Side-chain requirements of a minibinder against a Band 7 domain

The surface covered by the binder, on a Band 7 domain-containing protein from Bacteroidales, consists of a group of strands and the helix beside them. It mixes exposed aromatic and aliphatic side chains with polar and acidic ones. The binder is a 77-residue minibinder with two helices. All structures and outcomes described here come from computation, and none has been measured.

Target sequence: MEPLEFGKFIVQLINLFWERLICCTVCDKGQAIIKKRLGYPIKWRTKAGLYWKIPFIDVFDKVDIRKKYSQFNAHSFYESQNVNGVLIPYNILVDFQAEYQIVNPLGIYEANGLRDGEDIVISFISNIIHSQISILVKEKGLELSYIDVDTLFNQLPQKLQKEKYTDDKEKEFDDDFRKRKRAVVKIEDCFTINEVVLTSFDKSISIRTTI

Starting binder: DDEKEFYRKMLKNFQKDYKVMKRNLKKLKKKLKEDEDGDGDDDDEDIRKMRKQRAKNLKKQIKKLEQEMEILKKLIQ

Here is the predicted structure of the unmutated complex.
């Protein structure tokens, strides 16, 4: 092993040891900090500032709670409508974008880990919005238009609005941690949908007819 | 005849959609211009990127709708 490569290796070891000795961290704006003790989450905070831990026992995990955007493609709705004795099949294809924000990072990430937590939020958003479009498609049928879906999406955030977790909710959780029955938190209450925007609407009508 | 009346209803609905799509594009272009003027001073590249993509998609849909309306006009005549 060359002396330079050995020196780099030693610096890496020192950095790893130093990271474990550090008893504080800074929470930036737009982050939440989860303090874990011996693998278990004991506290979380969303306010920017300096936070302390017991070295070697506590671990900080940082979670991004800023507004996030996702594109949802290929929501297909295959239906048929009887018009004057003629069955007309049609297909509705909808793409949309959603702006969302995590308001309770502990509820999302405790059960699913940091990586998988966003995937489950995305899946819930997709399912919720797909269900709302499906109701509209069944209601309007062949007369479903861009305006109908655009109107639904403009109203959807307020329709789905949930109370945010706040610093007050953090205190309630922290106070109960040692003695508690952990309240079951629904995943859909752990995030907000701030905006839904229709990006593509396509309606295809088949010419085939049946009695 | 009944077939032409169906096409007329369809064209009328497409014309309403066209009007709303153009309005939404105008609003989106206004937001994009505000972002360029720098008064927001935000580093939020993701928001700008998403708004640009929305505008591009909406322009494509407007062009597609124009083509479909033209086809319907021919079918009515």
């Amino acid at each position: 092993m060359e002396p330079l490569e050995f020196g780099k290796f030693i610096v890496q070891l020192i950095n790893l040891f130093w990271e474990r000795l550090i008893c504080c961290t800074v929470c930036d704006k737009g982050q939440a900090i989860i303090k874990k003790r011996l693998g278990y989450p004991i506290k979380w905070r969303t306010k920017a500032g300096l936070y302390w831990k017991i070295p070697f026992i506590d671990v900080f995990d940082k979670v991004d709670i800023r507004k996030k955007y996702s594109q949802f493609n290929a929501h297909s709705f295959y239906e048929s409508q009887n018009v004057n004795g003629v069955l007309i099949p049609y297909n509705i294809l909808v793409d949309f974008q959603a702006e969302y924000q995590i308001v309770n990072p502990l509820g999302i990430y405790e059960a699913n880990g940091l990586r998988d937590g966003e995937d489950i939020v995305i899946s819930f958003i997709s399912n919720i919005i797909h269900s709302q479009i499906s109701i509209l498609v069944k209601e309007k049928g062949l007369e479903l238009s861009y305006i109908d879906v655009d109107t639904l999406f403009n109203q959807l955030p307020q329709k789905l609005q949930k109370e945010k977790y706040t610093d007050d909710k953090e205190k309630e959780f922290d106070d109960d941690f040692r003695k508690r029955k952990r309240a079951v938190v629904k995943i859909e209450d752990c995030f907000t949908i701030n905006e839904v925007v229709l990006t593509s609407f396509d309606k295809s009508i088949s010419i085939r007819t049946t009695i | 005849d009944d077939e032409k009346e169906f096409y007329r209803k369809m064209l009328k609905n497409f014309q309403k959609d066209y009007k709303v799509m153009k309005r939404n594009l105008k609003k989106l272009k206004k937001k994009l211009k505000e972002d360029e003027d720098g008064d927001g001073d935000d580093d939020d590249e993701d928001i700008r990127k998403m708004r640009k993509q929305r505008a591009k998609n909406l322009k494509k849909q407007i062009k597609k709708l124009e083509q479909e309306m033209e086809i319907l006009k021919k079918l009515i005549q």

The first helix of the binder lays Asp17, Val20, Met21 and Asn24 against the target's helix, around Tyr146. The second crosses the target's strands, from Tyr69 and Gln97 to Ser200 and Asp202. Each variant carries mutations in the binder and is compared with the baseline, the best design up to that point.

The first variant combines N24G and Q53I and is predicted to be severely damaging. No reliable binding pose emerges. Binder Asn24 hydrogen-bonds to target Tyr146 and Asp150, whereas glycine has no side chain and tends to destabilize helices. Binder Gln53 only grazes target Gln97, but its share in the loss cannot be separated.

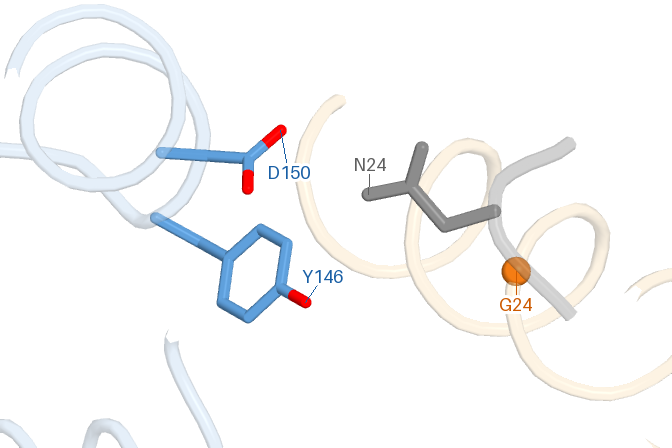
N24G beside target Tyr146 and Asp150, with the old side chain in gray, the new residue in orange and target residues in blue. Throughout, dashed lines are the polar contacts of just the one model drawn; the description keeps to bonds found in a majority of the models.

Together, V20Y, N57K and Q61D are computed to be strongly favorable. Binder Tyr20 keeps the valine's contacts with target Tyr146 and Ile147 and adds a hydrogen bond to Asp150. Where the binder's asparagine only skimmed target Thr199, Lys57 lies against it, hydrogen-bonds to Asn73 and forms a salt bridge with Asp95. Binder Asp61 preserves the glutamine's bonds to target Ser200 and the Phe201 backbone. Elsewhere in the binder, Asn24 loses its hydrogen bonds, while Phe6 settles against target Val83, Ile88 and Leu142. Longer side chains reaching acidic partners may explain the gain, and all three mutations enter the baseline.

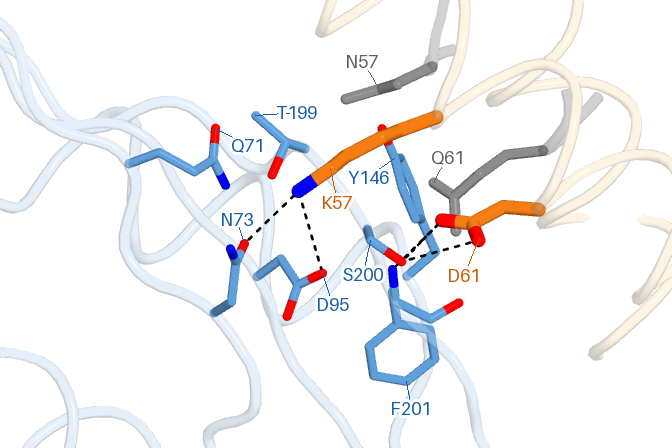
Q61D and N57K with target Asn73, Asp95, Thr199, Ser200 and Phe201.

For K16Q with R54F, the predicted effect is negative. Binder position 16 gives up a marginal contact with target Ile147. Phe54 retains the arginine's contacts with target Val197 and Thr199 and adds Leu198, but neighboring binder Gln53 loses a hydrogen bond to target Gln97. The extra nonpolar contact may not compensate for lost polar character.

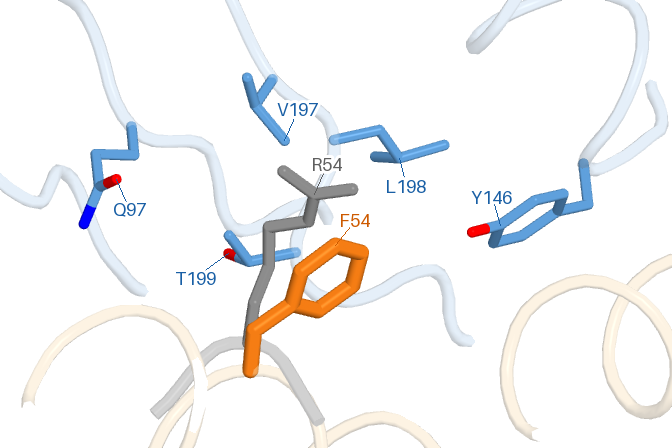
R54F with target Gln97, Val197, Leu198 and Thr199.

The set Y20L, N24M and E68D is computed to be highly unfavorable, and the binder can no longer be placed with confidence. In the baseline, binder Asn24 and Glu68 make little or no contact. Suspicion therefore falls on position 20, where leucine cannot supply the tyrosine's hydrogen bond to target Asp150, although the mutations are not tested separately.

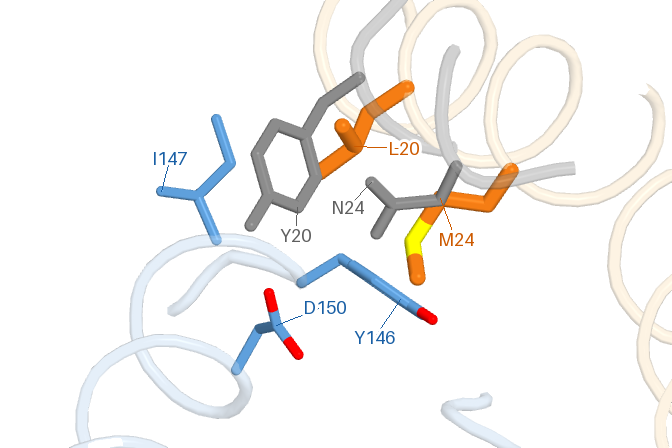
Y20L and N24M near target Tyr146, Ile147 and Asp150.

Introducing F6M, Q53I and R54N has a strongly negative predicted effect. Binder Met6 meets target Asn82 instead of the hydrophobic patch of Val83, Ile88 and Leu142 that held the phenylalanine. Binder Ile53 cannot hydrogen-bond to target Gln97; Asn54 takes over that bond but lets go of target Val197. Leaving the hydrophobic patch uncovered is one plausible cost.

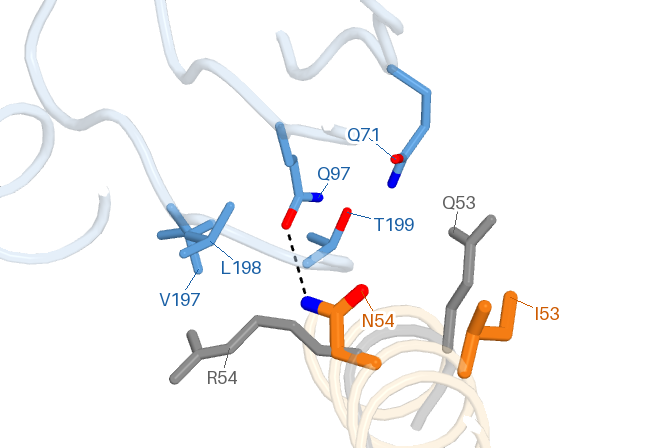
R54N and Q53I with target Gln71, Gln97, Val197 and Thr199.

K16Y paired with L75K is predicted to be damaging. Binder Tyr16 rests on target Ile147 more fully than the lysine did, but Lys75 loses the leucine's faint contact with target Ile207. The pose shifts, and binder Phe6, Tyr7 and Phe14 part from target Val83, Ile207 and Lys203, respectively. These wider losses seem to outweigh the local gain.

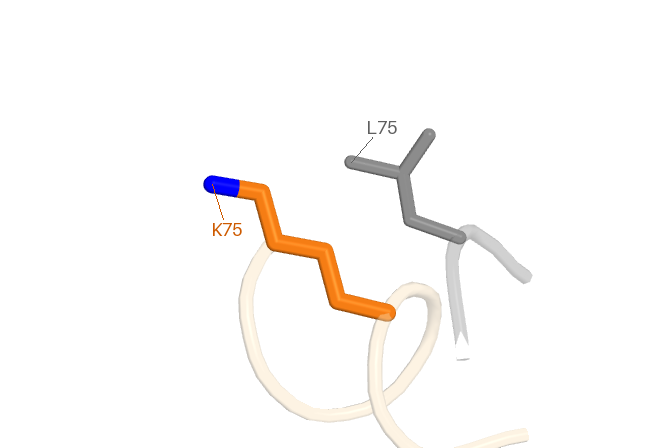
L75K, with the old binder superimposed on the new pose and no target residue near enough to draw.

A variant bearing F14E, D17S and K57N is computed to be very unfavorable. Binder Glu14 abandons the phenylalanine's contact with target Lys203, despite their complementary charges. Ser17 appears too short to reproduce the aspartate's hydrogen bonds to the backbone of target Tyr146 and Ile147. Binder Asn57 reaches neither Asn73 nor Asp95 on the target, so both helices lose attachments at once.

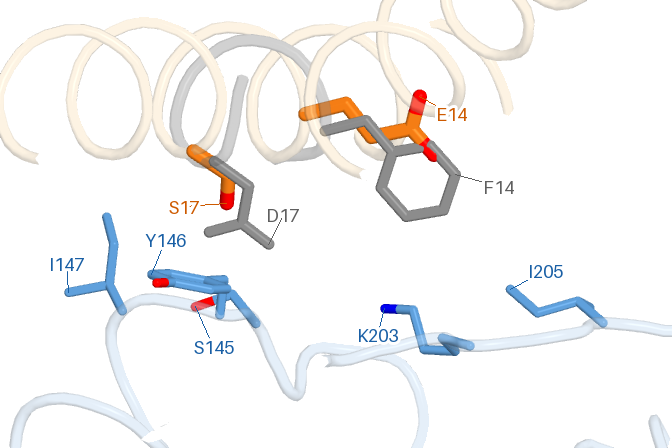
D17S and F14E with target Ser145, Tyr146, Ile147 and Lys203.

With E3I, Y20E and L58F, the predicted effect is negative. Binder Ile3 finds target Val86 where the glutamate had no partner, and Phe58 adds target Thr199 to the leucine's contact with Tyr146. Binder Glu20 still lies on target Tyr146 and Ile147 but loses Asp150. Replacing a hydrogen-bond donor with a like charge near that aspartate probably offsets the added contacts.

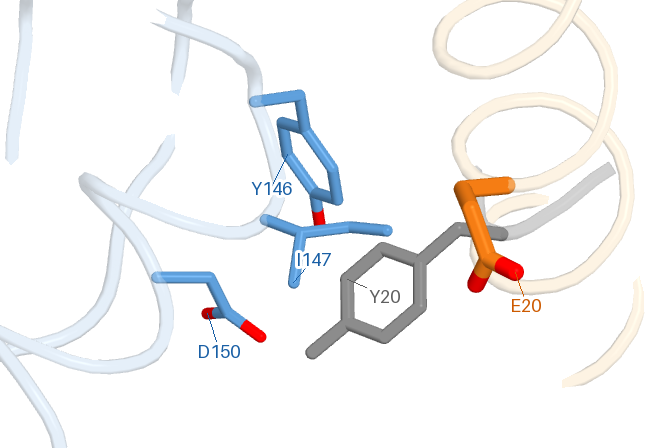
Y20E with target Tyr146, Ile147 and Asp150.

The combination of E3Q and R54K is predicted to be highly damaging. Binder position 3 has no lasting target contact before or after, and Lys54 keeps the arginine's charge and its contact with target Val197, losing only Thr199. These small changes do not explain so large an effect.

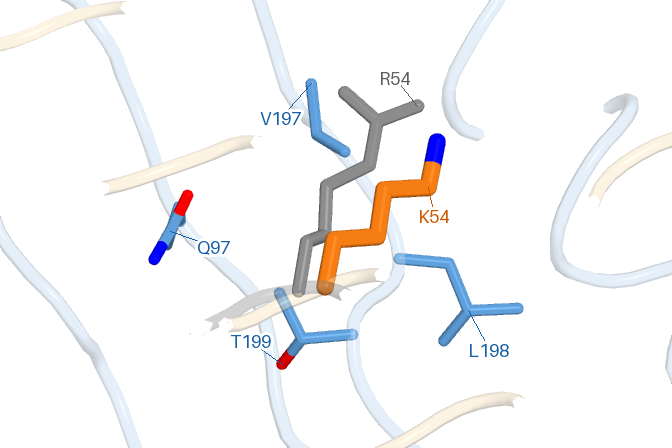
R54K with target Gln97, Val197, Leu198 and Thr199.

M10Q and E68Y are jointly predicted to be advantageous. Binder Gln10 preserves the methionine's contact with target Ile205, while its amide adds hydrogen bonds to Lys203 and the Leu142 backbone. Binder Tyr68 replaces an unengaged glutamate and hydrogen-bonds to target Asp202 and Ser204. Both appear to satisfy polar groups that the old side chains left unused, and both pass into the baseline.

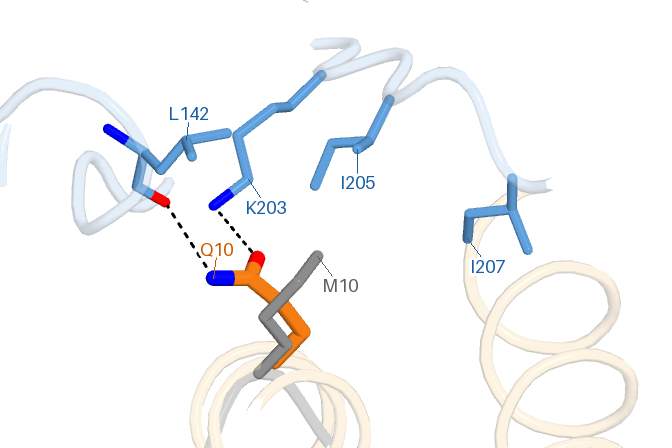
M10Q with target Leu142, Lys203, Ile205 and Ile207.

Q10P with K57M is computed to be severely unfavorable, yielding no dependable pose. Proline disrupts helices and lacks the amide through which binder Gln10 engages target Leu142 and Lys203. Methionine approaches the length of binder Lys57 but has no charge to offer target Asp95. Either change could be responsible.

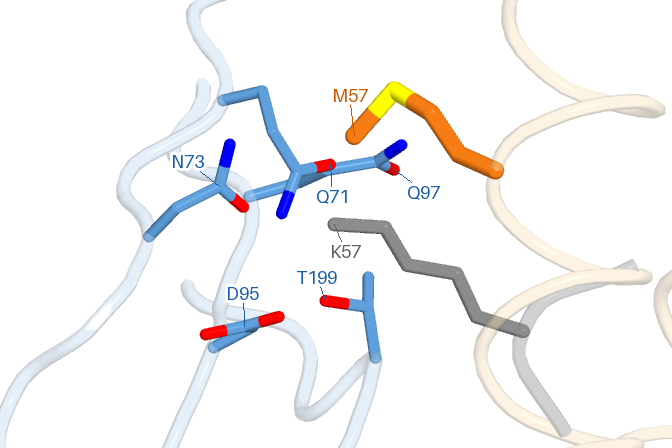
K57M, with the variant superimposed on the earlier design's pose, near target Asn73, Asp95 and Thr199.

The predicted effect of N24K and L72Y is positive. Binder Asn24 had been only loosely engaged, whereas Lys24 forms a salt bridge with target Asp150, lies along Tyr146, and hydrogen-bonds to that tyrosine and the Leu198 backbone. Binder Tyr72 touches target Ile207, as the leucine did, and binder Arg54 gains a bond to target Gln97. The lysine's reach and charge offer the likelier explanation, though the pair is tested only together. Both mutations join the baseline.

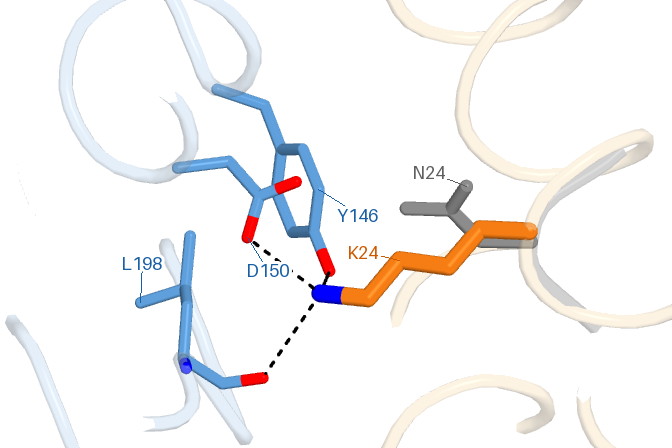
N24K with target Tyr146, Asp150 and Leu198.

Combining D2P, D35L and D46E is predicted to be very damaging. Binder position 2 still grazes target Asn84, position 35 remains free, and Glu46 exchanges a slight contact with target Tyr69 for one with Lys29. The pose moves, separating binder Phe6, Phe14 and Asp17 from target Leu142, Lys203 and Ser145, respectively. The local contacts leave the cause of this movement unclear.

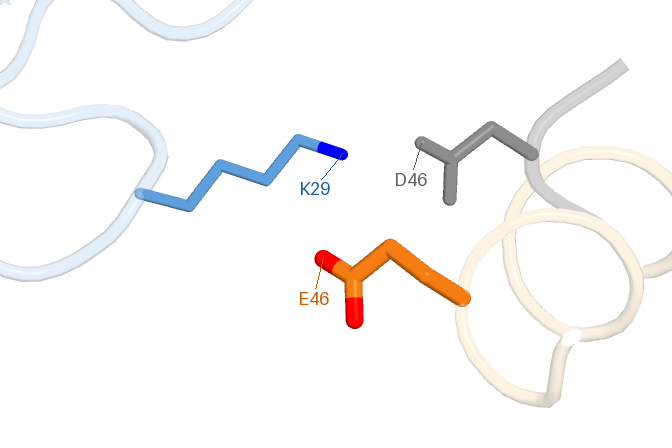
D46E and target Lys29, with the old binder superimposed on the new pose.

K16R together with D42E is predicted to be tolerated, with essentially no change. Binder Arg16 leans more firmly on target Ile147 than the lysine did, and the previously unengaged position 42 now brushes target Arg66. Both mutations conserve charge at the rim of the interface, and neither is retained.

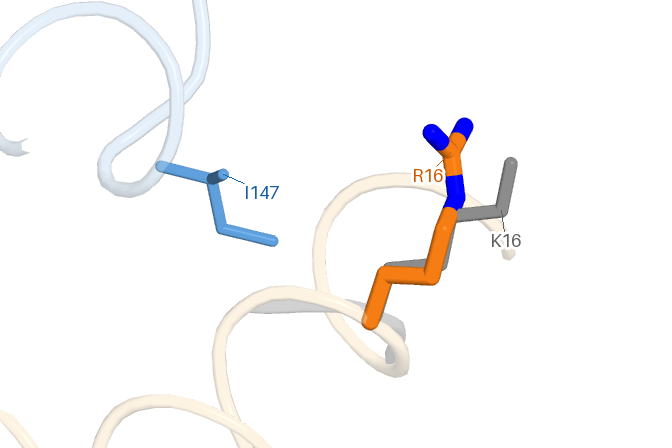
K16R beside target Ile147.

The variant carrying D17E, D46E and K57Q is computed to be unfavorable. Binder Glu17 keeps the backbone hydrogen bond to target Tyr146 but loses that to Ile147, suggesting that the shorter aspartate fits better. Binder Gln57 turns to target Ser200, relinquishing Asn73 and Asp95, and Glu46 loses its light touch on target Tyr69. The hydrogen bonds of binder Gln10 also disappear.

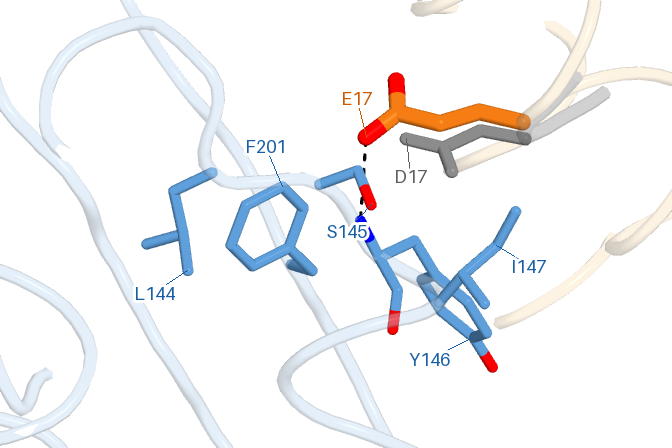
D17E with target Ser145, Tyr146 and Ile147.

For Y20N and M21E, the predicted effect is strongly negative, and no credible pose is found. Binder Tyr20 and Met21 both cover target Tyr146. A short amide and a carboxylate would shield that ring poorly, and the glutamate may also be repelled by target Asp150.

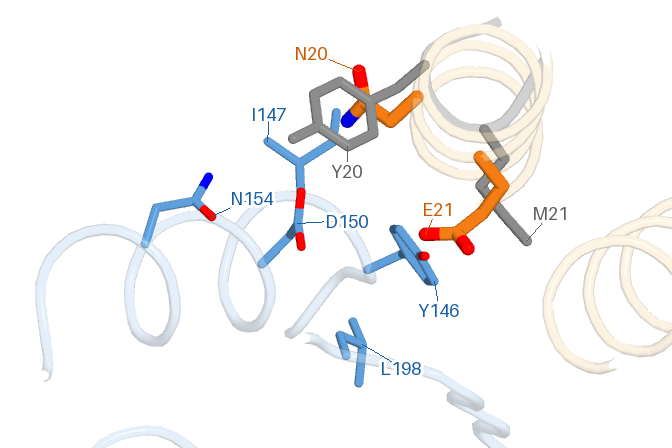
Y20N and M21E, with the variant superimposed on the earlier design's pose, near target Tyr146, Ile147 and Asp150.

N13I with R54N is computed to be about neutral, so the baseline stays. Binder Ile13 trades the asparagine's hydrogen bond to the target Glu143 backbone for nonpolar contact with Glu143 and Ser145. Binder Asn54 still bonds to target Gln97 but loses Val197 and the arginine's salt bridge with Glu195. Arginine thus appears dispensable here, unless Ile13 compensates, and the earlier loss involving R54N may owe more to F6M or Q53I.

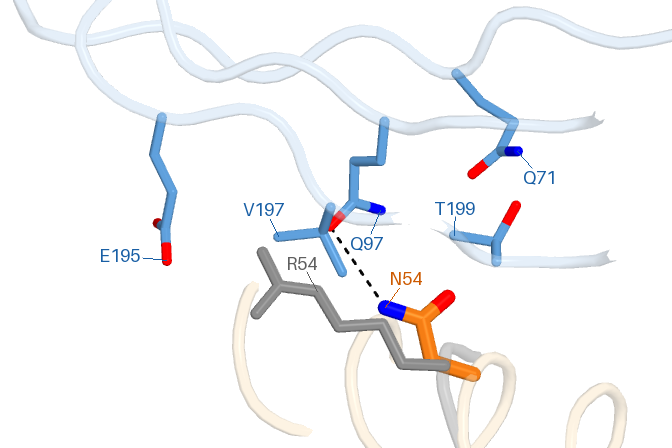
R54N with target Gln97, Glu195, Val197 and Thr199.

The best design overall carries M10Q, V20Y, N24K, N57K, Q61D, E68Y and L72Y. It is computed to be far more favorable than the starting binder, and its interface is predicted with confidence.

Final binder: DDEKEFYRKQLKNFQKDYKYMKRKLKKLKKKLKEDEDGDGDDDDEDIRKMRKQRAKKLKKDIKKLEQYMEIYKKLIQ

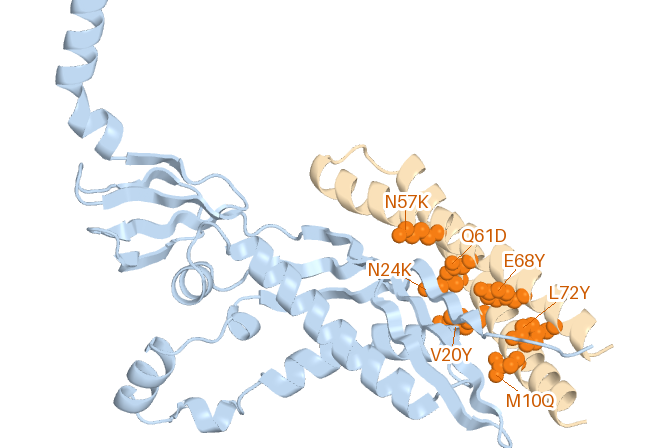
The final complex, with the target in pale blue, the binder in pale orange and side chains that differ from the start as orange spheres.

Because the mutations come in groups, the preferences at single positions remain inferences. Around target Tyr146, Ile147 and Asp150, the predictions favor a binder with aspartate at position 17 to engage the backbone, tyrosine at 20 to provide both a ring and a hydrogen-bond donor, nonpolar methionine at 21, and a long, positive lysine at 24. Across the target's strands, they favor binder Lys57 reaching Asn73 and Asp95, a polar residue such as Asp61 at Ser200 and Phe201, and Tyr68 bonding to Asp202 and Ser204. Toward target Leu142, Lys203 and Ile205, they favor binder Gln10 flanked by the aromatic Phe6 and Phe14.

The predictions argue against glycine or proline at interface positions within the binder's helices, acidic residues at 20 or 21, removal of the charge at 57, and isoleucine in place of Gln53. Binder position 54 gives mixed results, and added hydrophobic contact at the rim brings no predicted gain in these variants. Above all, the favored designs keep the target's nonpolar surface covered while reaching its aspartates and exposed backbone with side chains of suitable length and polarity.